# Designing a nanobody against enamine deaminase RidA

The starting design is a 126-residue nanobody that sits mainly on loops of its target, the enamine deaminase RidA from the Terrabacteria group.

Target sequence: MTTTVHTPDAVLPVGPFPQAVHAGEFLFISGTVPYDSVTEQVVPGGVEEQTAHVMGSIRAILEAAGATMDNLVKVTIHMKDVDDWHRMNAVYQTFFGEYKPARMTMQAPPPLGFLVDIDAIAHLPAE

Starting design: QVQLVESGGGLVQPGGSLRLSCVASGFTFSSDSNFDIGWFRQAPGKEREGLSRISIGRLGITSYSDSVKGRFTISRDNAKNTVYLQMNSLKPEDTAVYYCARLEYDTVTLELYFYWGQGTQVTVSS

A model of the two together, with the target as the first chain:
Amino acid sequence: MTTTVHTPDAVLPVGPFPQAVHAGEFLFISGTVPYDSVTEQVVPGGVEEQTAHVMGSIRAILEAAGATMDNLVKVTIHMKDVDDWHRMNAVYQTFFGEYKPARMTMQAPPPLGFLVDIDAIAHLPAE
Amino acid sequence: QVQLVESGGGLVQPGGSLRLSCVASGFTFSSDSNFDIGWFRQAPGKEREGLSRISIGRLGITSYSDSVKGRFTISRDNAKNTVYLQMNSLKPEDTAVYYCARLEYDTVTLELYFYWGQGTQVTVSS
């Protein structure tokens, strides 16, 4: 059995997919982008602002599922420009304490000028 | 029935300020709400432009378009079922009918639905 997760506190989906799917002990968080459906704009600013917006959305999605950033086990990051690596990491790391999930990062330009696009998997130990 | 009513428009001189209100009826704002409220405007002969958004859920996340960031501030009072738009440093280019809308993402149909208010006129004299 799978269920969807939705919160208005995160970026609204930009297509026919939910913000996340809860399946068994795992939460699969969709590609999360720095976009606003009202303004129809990429979040203004550079990679720092966009990373913060995306990570803030992921945190809100986790909270809606009863979880925290400490539940993340895998993060995948697509960056428009790998030269932004250090600036992105500086913001990314502020969302975690000592524990950090496994991560893949690659340069692949997202559409519409997004500098960053992040998906994630959380483990929700339960039963 | 879902209804949104805007108020607070009017005539103002360049450089002036106005505060718009968007009052909801037929539904309530709470920390469990699954929708956002957005402010939009439409000047004669132009397409409707989205200006600002606030989530009605627990966190109250806000965003602004480049055209208004730094001059306009969105806020909410969930107890009054009201969202505000504080507009400062108004310019003649801000002259338009201003609308609020409820944005609701339906997790079954995977579609975003808009519920529009009637609009309120803002005129900034040149």
């Amino acid at each position: 059995m799978t269920t969807t997760v939705h919160t208005p506190d995160a970026v609204l989906p930009v297509g026919p997919f939910p913000q996340a799917v809860h399946a068994g002990e795992f939460l699969f968080i969709s590609g999360t982008v720095p976009y606003d459906s009202v303004t129809e704009q990429v979040v203004p600013g550079g990679v720092e602002e966009q990373t913060a917006h995306v990570m803030g959305s992921i945190r809100a999605i986790l909270e809606a599922a009863g979880a925290t950033m400490d539940n993340l086990v895998k993060v995948t990051i697509h960056m428009k420009d790998v030269d932004d690596w250090h600036r992105m990491n500086a913001v990314y790391q502020t969302f975690f304490g000592e524990y950090k999930p496994a991560r893949m990062t690659m340069q692949a330009p997202p559409p519409l000028g997004f500098l960053v696009d992040i998906d994630a998997i959380a483990h929700l130990p339960a039963e | 029935q879902v209804q949104l009513v805007e108020s607070g428009g009017g005539l103002v001189q360049p450089g002036g300020s106005l505060r718009l209100s968007c009052v909801a009826s037929g539904f309530t704002f709470s920390s469990d709400s699954n929708f956002d409220i957005g402010w939009f405007r439409q000047a004669p002969g132009k397409e409707r432009e989205g200006l600002s958004r606030i989530s009605i859920g627990r966190l109250g996340i806000t965003s602004y378009s480049d055209s208004v960031k730094g001059r306009f501030t969105i806020s909410r009072d969930n107890a009054k079922n009201t969202v505000y738009l504080q507009m400062n440093s108004l310019k003649p280019e801000d002259t338009a009918v201003y609308y609020c809308a409820r944005l609701e993402y339906d997790t079954v149909t995977l579609e975003l639905y808009f519920y529009w208010g009637q609009g309120t006129q803002v005129t900034v004299s040149s």

The binder's CDR2 gathers around target P8 and D9, and its R53 forms a salt bridge with target D36. CDR3 lies against target H6 and the loop from L12 to F17, while framework residues meet target D36, V38, T39 and Q41. Numbering is sequential along each chain.

All structures and outcomes here are computed rather than measured, so real binding may differ. Each trial makes replacements in the incumbent, the best design so far, and is judged against it.

Trial 1. L to D at position 59 changes a CDR2 leucine that rests on target D9 and hydrogen bonds to it through the backbone. The variant's predicted engagement with the target fades sharply. No reliable pose emerges, possibly because the new carboxylate is repelled by target D9 and E63.

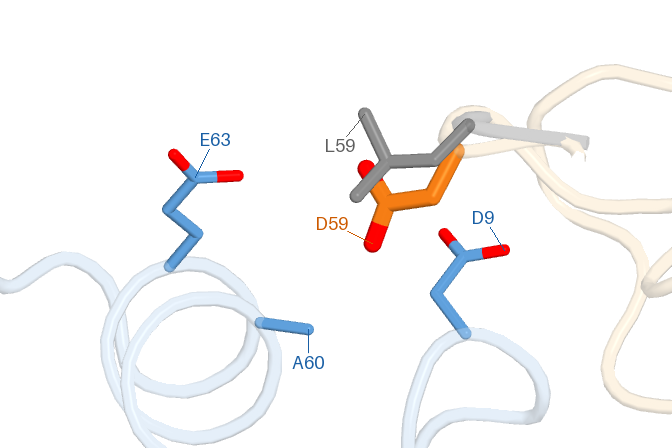
L to D at position 59, with the old side chain gray, the new one orange, and target D9, A60 and E63 blue. Each close-up shows one of several predicted models, with close polar atoms joined by dashes; the description keeps to bonds found in a majority of the models.

Trial 2. T to Y at position 107 alters a CDR3 residue lying against target H6. With tyrosine in the binder, expected affinity falls steeply. The binder cannot be placed with confidence, and the ring may be too large for this spot.

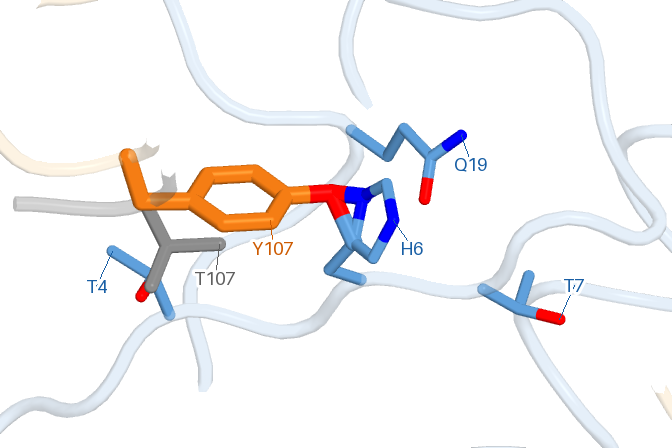
T to Y at position 107, with target T4, H6, T7 and Q19.

Trial 3. G to Y at position 60 adds a side chain where CDR2 only grazes target D9. It badly hurts modelled binding. The pose becomes uncertain, perhaps because the loop needs glycine's backbone freedom.

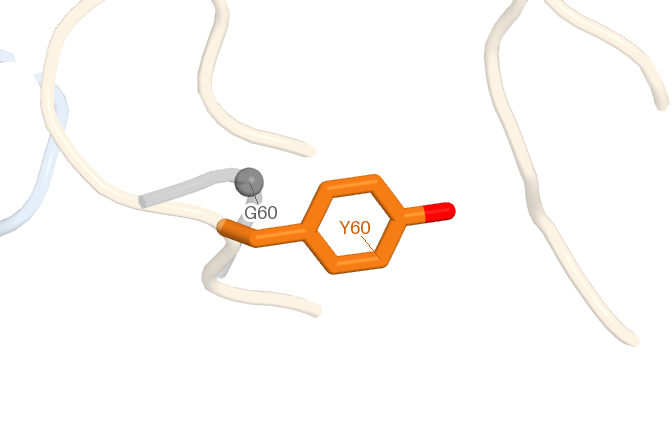
G to Y at position 60 of the binder.

Trial 4. L to T at position 59 puts a smaller, polar residue in place of the leucine on target D9. Predicted engagement weakens. Threonine still touches and hydrogen bonds to D9, but binder R58 loses its salt bridge with target E63. Leucine's larger nonpolar surface may seat the loop better.

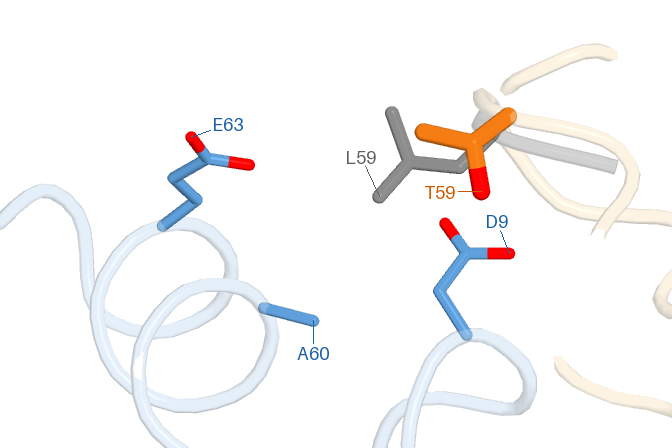
L to T at position 59, with target D9, A60 and E63.

Trial 5. S to V at position 33 changes a CDR1 serine that just brushes target P8. With valine there, computed affinity drops far. No dependable pose remains. So faint a contact does not explain the loss, though a branched side chain might strain the loop.

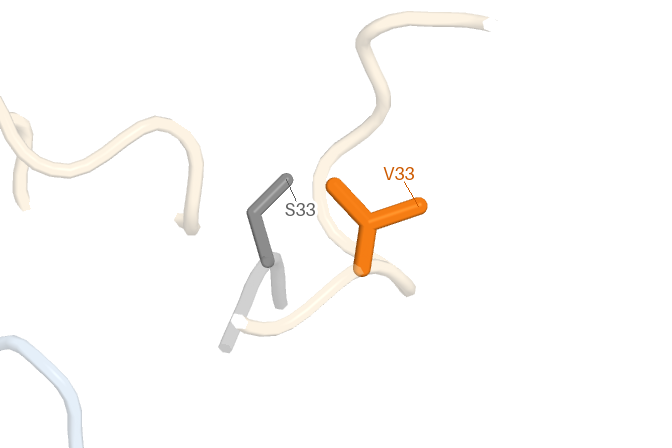
S to V at position 33 of the binder.

Trial 6. R to W at position 53 comes with G to R at position 57, both in CDR2. R53 pairs with target D36 and lies against V38, while G57 skims target P8 and D9. Together they severely harm predicted binding. The pose is unresolved. Losing the salt bridge is a plausible cause, but either replacement could be responsible.

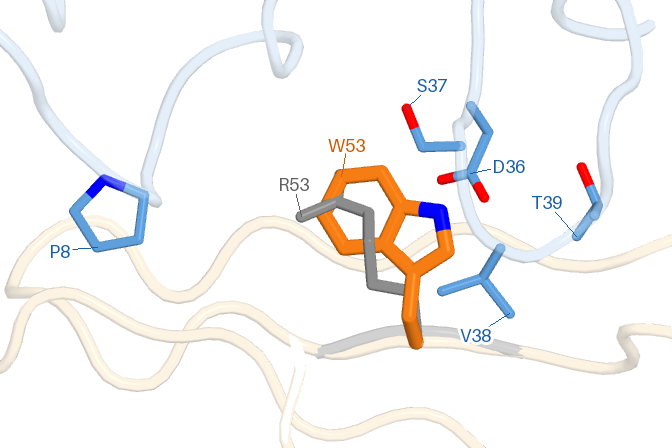
R to W at position 53, with target P8, D36, S37, V38 and T39.

Trial 7. G to T at position 38 enlarges a CDR1 residue in marginal contact with target V38. Modelled engagement declines greatly. There is no trustworthy placement, which suggests that glycine leaves room needed by the target's valine or neighbouring binder residues.

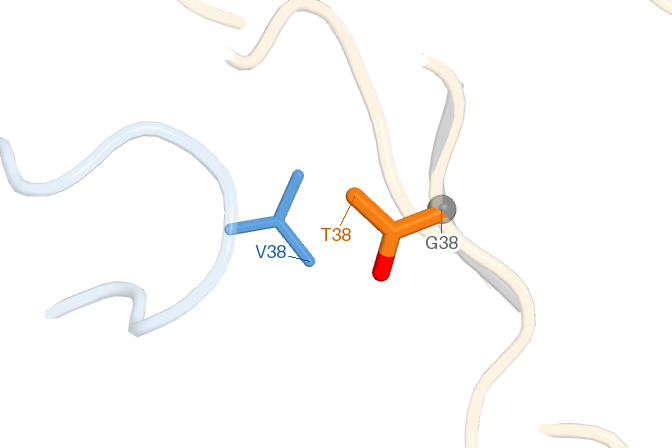
G to T at position 38, with target V38.

Trial 8. R to L at position 53 replaces only the arginine that meets target D36 and V38. Expected affinity plunges. No convincing pose is found. Leucine cannot pair with aspartate, so arginine's charge and reach probably matter here.

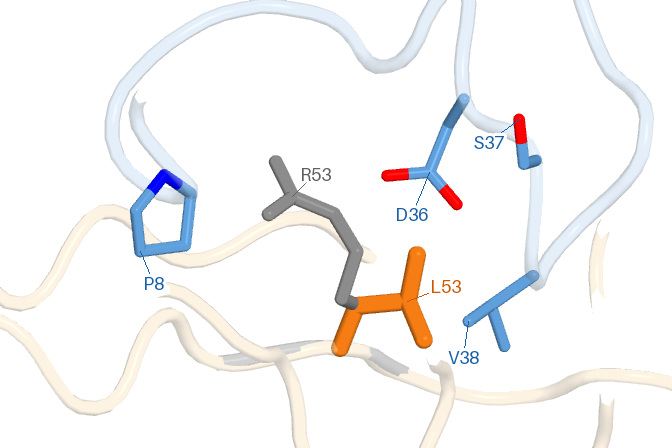
R to L at position 53, with target P8, D36, S37 and V38.

Trial 9. L to M at position 112 changes the CDR3 leucine resting against target L12. It hurts computed binding considerably. The pose is too uncertain to show why, although flexible methionine may support the loop less well than branched leucine.

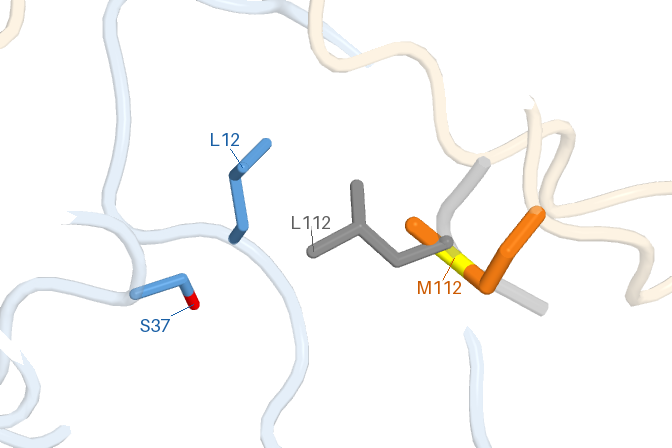
L to M at position 112, with target L12 and S37.

Trial 10. R to K at position 58 changes a CDR2 residue with a backbone hydrogen bond to target D9 and a salt bridge to target E63. Predicted engagement intensifies, and this variant becomes the incumbent. Lysine keeps the backbone bond but lacks the salt bridge, so the contacts do not explain the gain.

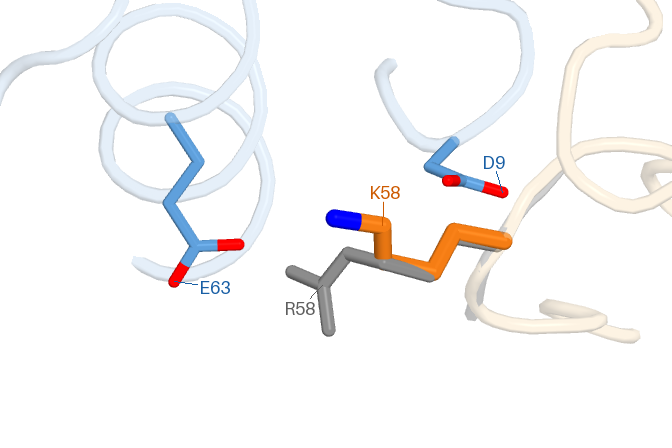
R to K at position 58, with target D9 and E63.

Trial 11. L to Y at position 59 exchanges the leucine on target D9 for an aromatic residue. With tyrosine in place, modelled affinity falls. The D9 contacts survive, tyrosine touches and hydrogen bonds to target E63, and binder S63 settles against target D36. Accommodating the ring may cost more than these added contacts return.

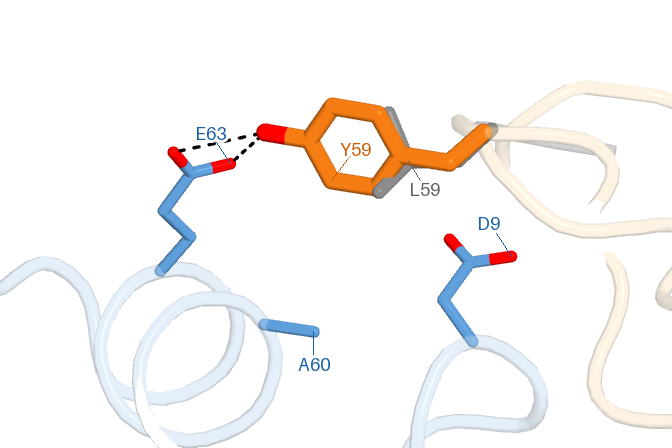
L to Y at position 59, with target D9, A60 and E63.

Trial 12. K to H at position 58 replaces the lysine whose backbone bonds to target D9. It does heavy damage to predicted binding. No clear pose results. A long, positively charged side chain may suit this acidic patch better than a mostly neutral ring.

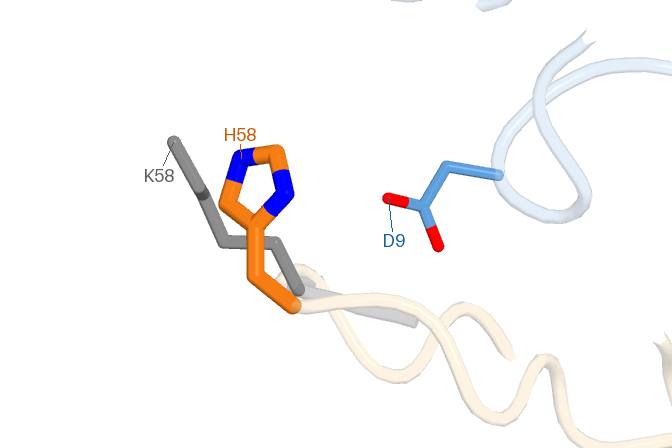
K to H at position 58, with target D9.

Trial 13. S to G at position 33 comes with Y to F at position 105. S33 brushes target P8, while Y105 in CDR3 lies against target H6 and P13 and hydrogen bonds to the backbone of G15 and F17. Computed engagement strengthens, and both replacements enter the incumbent. G33 still brushes P8, F105 keeps the ring contacts without the hydrogen bonds, and binder L110 gains contact with target P18. A less polar ring may suit this proline-rich loop, or glycine may relax CDR1, but neither is tested alone.

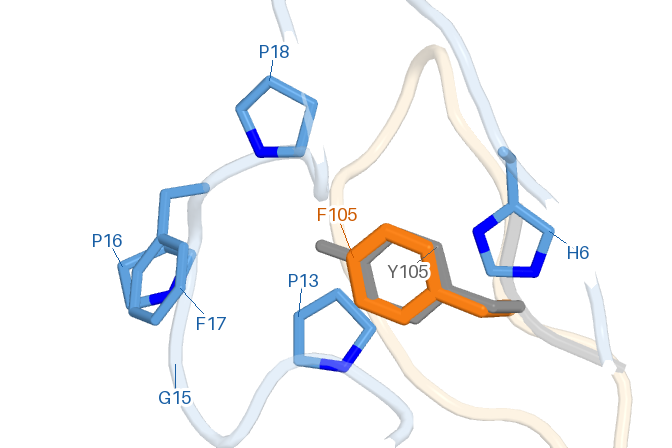
Y to F at position 105, with target H6, P13, G15, P16, F17 and P18.

Trial 14. L to Y at position 59 again replaces the leucine on target D9, now in the updated incumbent. Expected affinity falls a long way. This time the pose is unreliable. The ring again seems a poor fit, though the contacts do not explain the larger penalty.

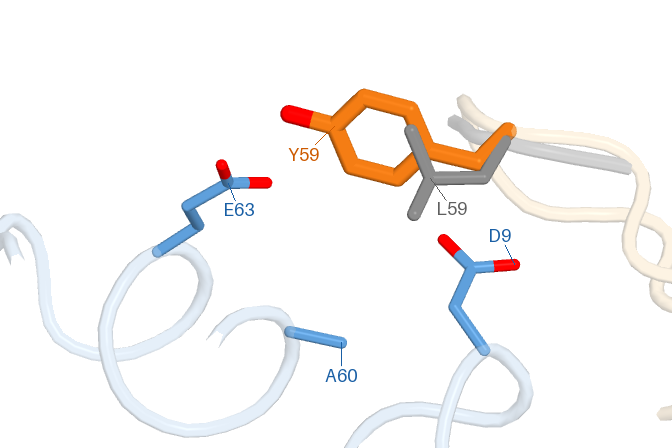
L to Y at position 59, with target D9, A60 and E63.

Trial 15. F to M at position 105 comes with L to M at position 110. F105 rests on target H6 and P13, and L110 on target P16, F17 and P18. The pair greatly hurts modelled binding. The binder has no well-defined placement. This loop may prefer firmer shapes than methionine offers, but the two effects cannot be separated.

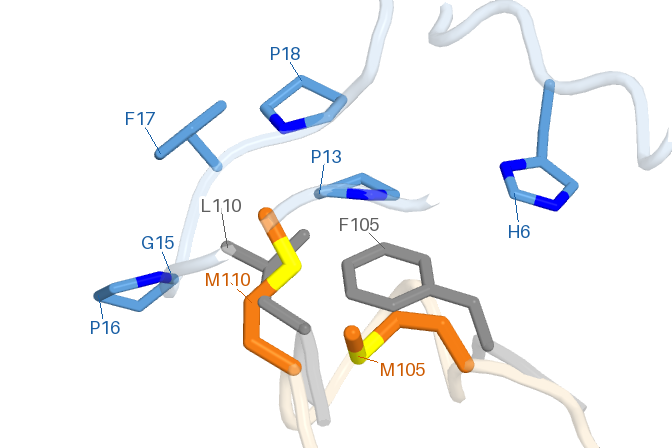
F to M at position 105 and L to M at position 110, with target H6, P13 and G15 through P18.

Trial 16. G to I at position 38 puts a bulky nonpolar residue where glycine grazes target V38. Predicted engagement fades drastically. As with threonine, no credible pose emerges, which points to size or branching more than polarity.

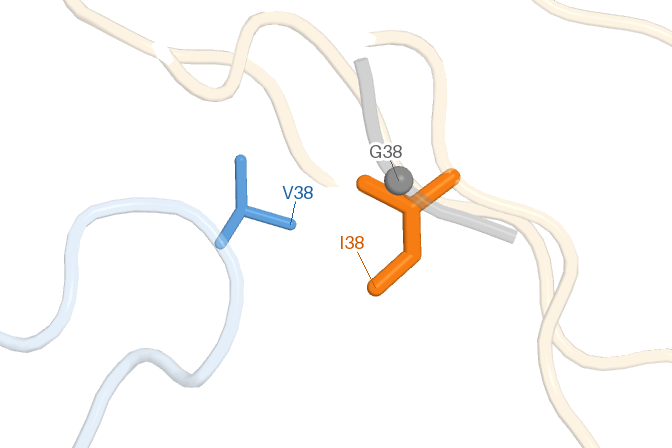
G to I at position 38, with target V38.

Trial 17. D to S at position 36 changes a binder CDR1 aspartate that lightly touches target P8 and L12. With serine there, computed affinity rises, and the replacement is kept. Serine grazes only P8, and binder S63 now presses against target D36. Removing a negative charge may help on a surface bearing several acidic residues.

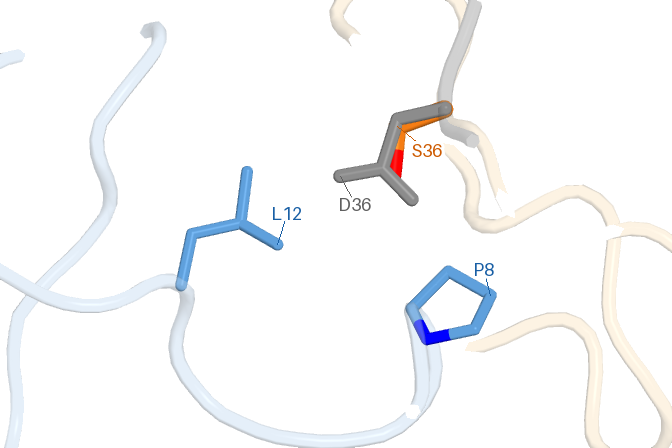
D to S at position 36, with target P8 and L12.

Trial 18. K to R at position 58 restores arginine where lysine's backbone bonds to target D9. It leaves predicted binding about the same, and the incumbent keeps lysine. The backbone bond persists and the salt bridge to target E63 returns, suggesting that this bridge adds little.

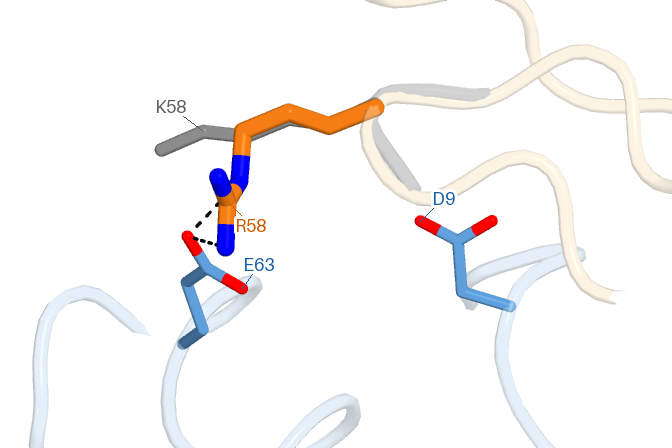
K to R at position 58, with target D9 and E63.

The best design overall carries S to G at position 33, D to S at position 36, R to K at position 58 and Y to F at position 105. Its predicted binding is far better than the starting design's, and its interface is modelled with confidence.

Final design: QVQLVESGGGLVQPGGSLRLSCVASGFTFSSDGNFSIGWFRQAPGKEREGLSRISIGKLGITSYSDSVKGRFTISRDNAKNTVYLQMNSLKPEDTAVYYCARLEFDTVTLELYFYWGQGTQVTVSS

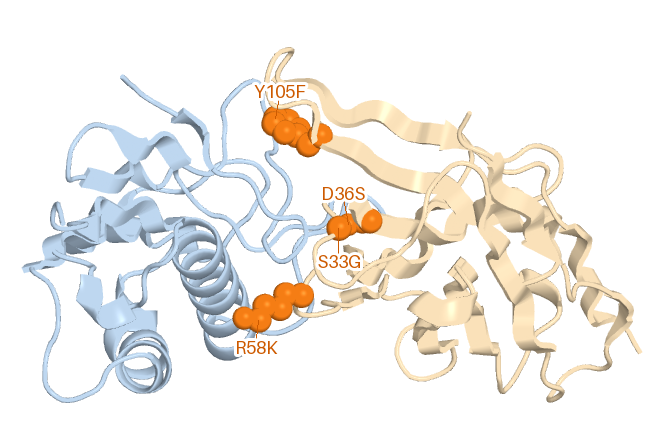
The final complex, with the target pale blue, the binder pale orange and side chains that differ from the start as orange spheres.

Against this target, the predictions favor a binder that holds three patches. At target D36 and V38, they favor arginine at binder position 53, which in the final design also hydrogen bonds to the backbone of target P8. Binder F40 and L103 give V38 nonpolar partners, while binder S63, S65 and D66 meet target D36, T39 and Q41 respectively. Around target D9, binder S55, I61 and the backbone at 58 and 59 carry the contact, with lysine or arginine preferred at 58 and leucine at 59. Along target H6 and the proline-rich loop, the favored set is a phenyl ring at 105, a compact threonine at 107 and leucine at 110.

The predictions also favor serine over aspartate at binder position 36, and keeping glycine at 38 and 60 and leucine at 112. They disfavor losing arginine at 53, valine at 33, histidine at 58, an acidic, small polar or aromatic residue at 59, tyrosine at 107, and paired methionines at 105 and 110. Overall, they appear to reward side chains that fit the available space more than extra hydrogen bonds.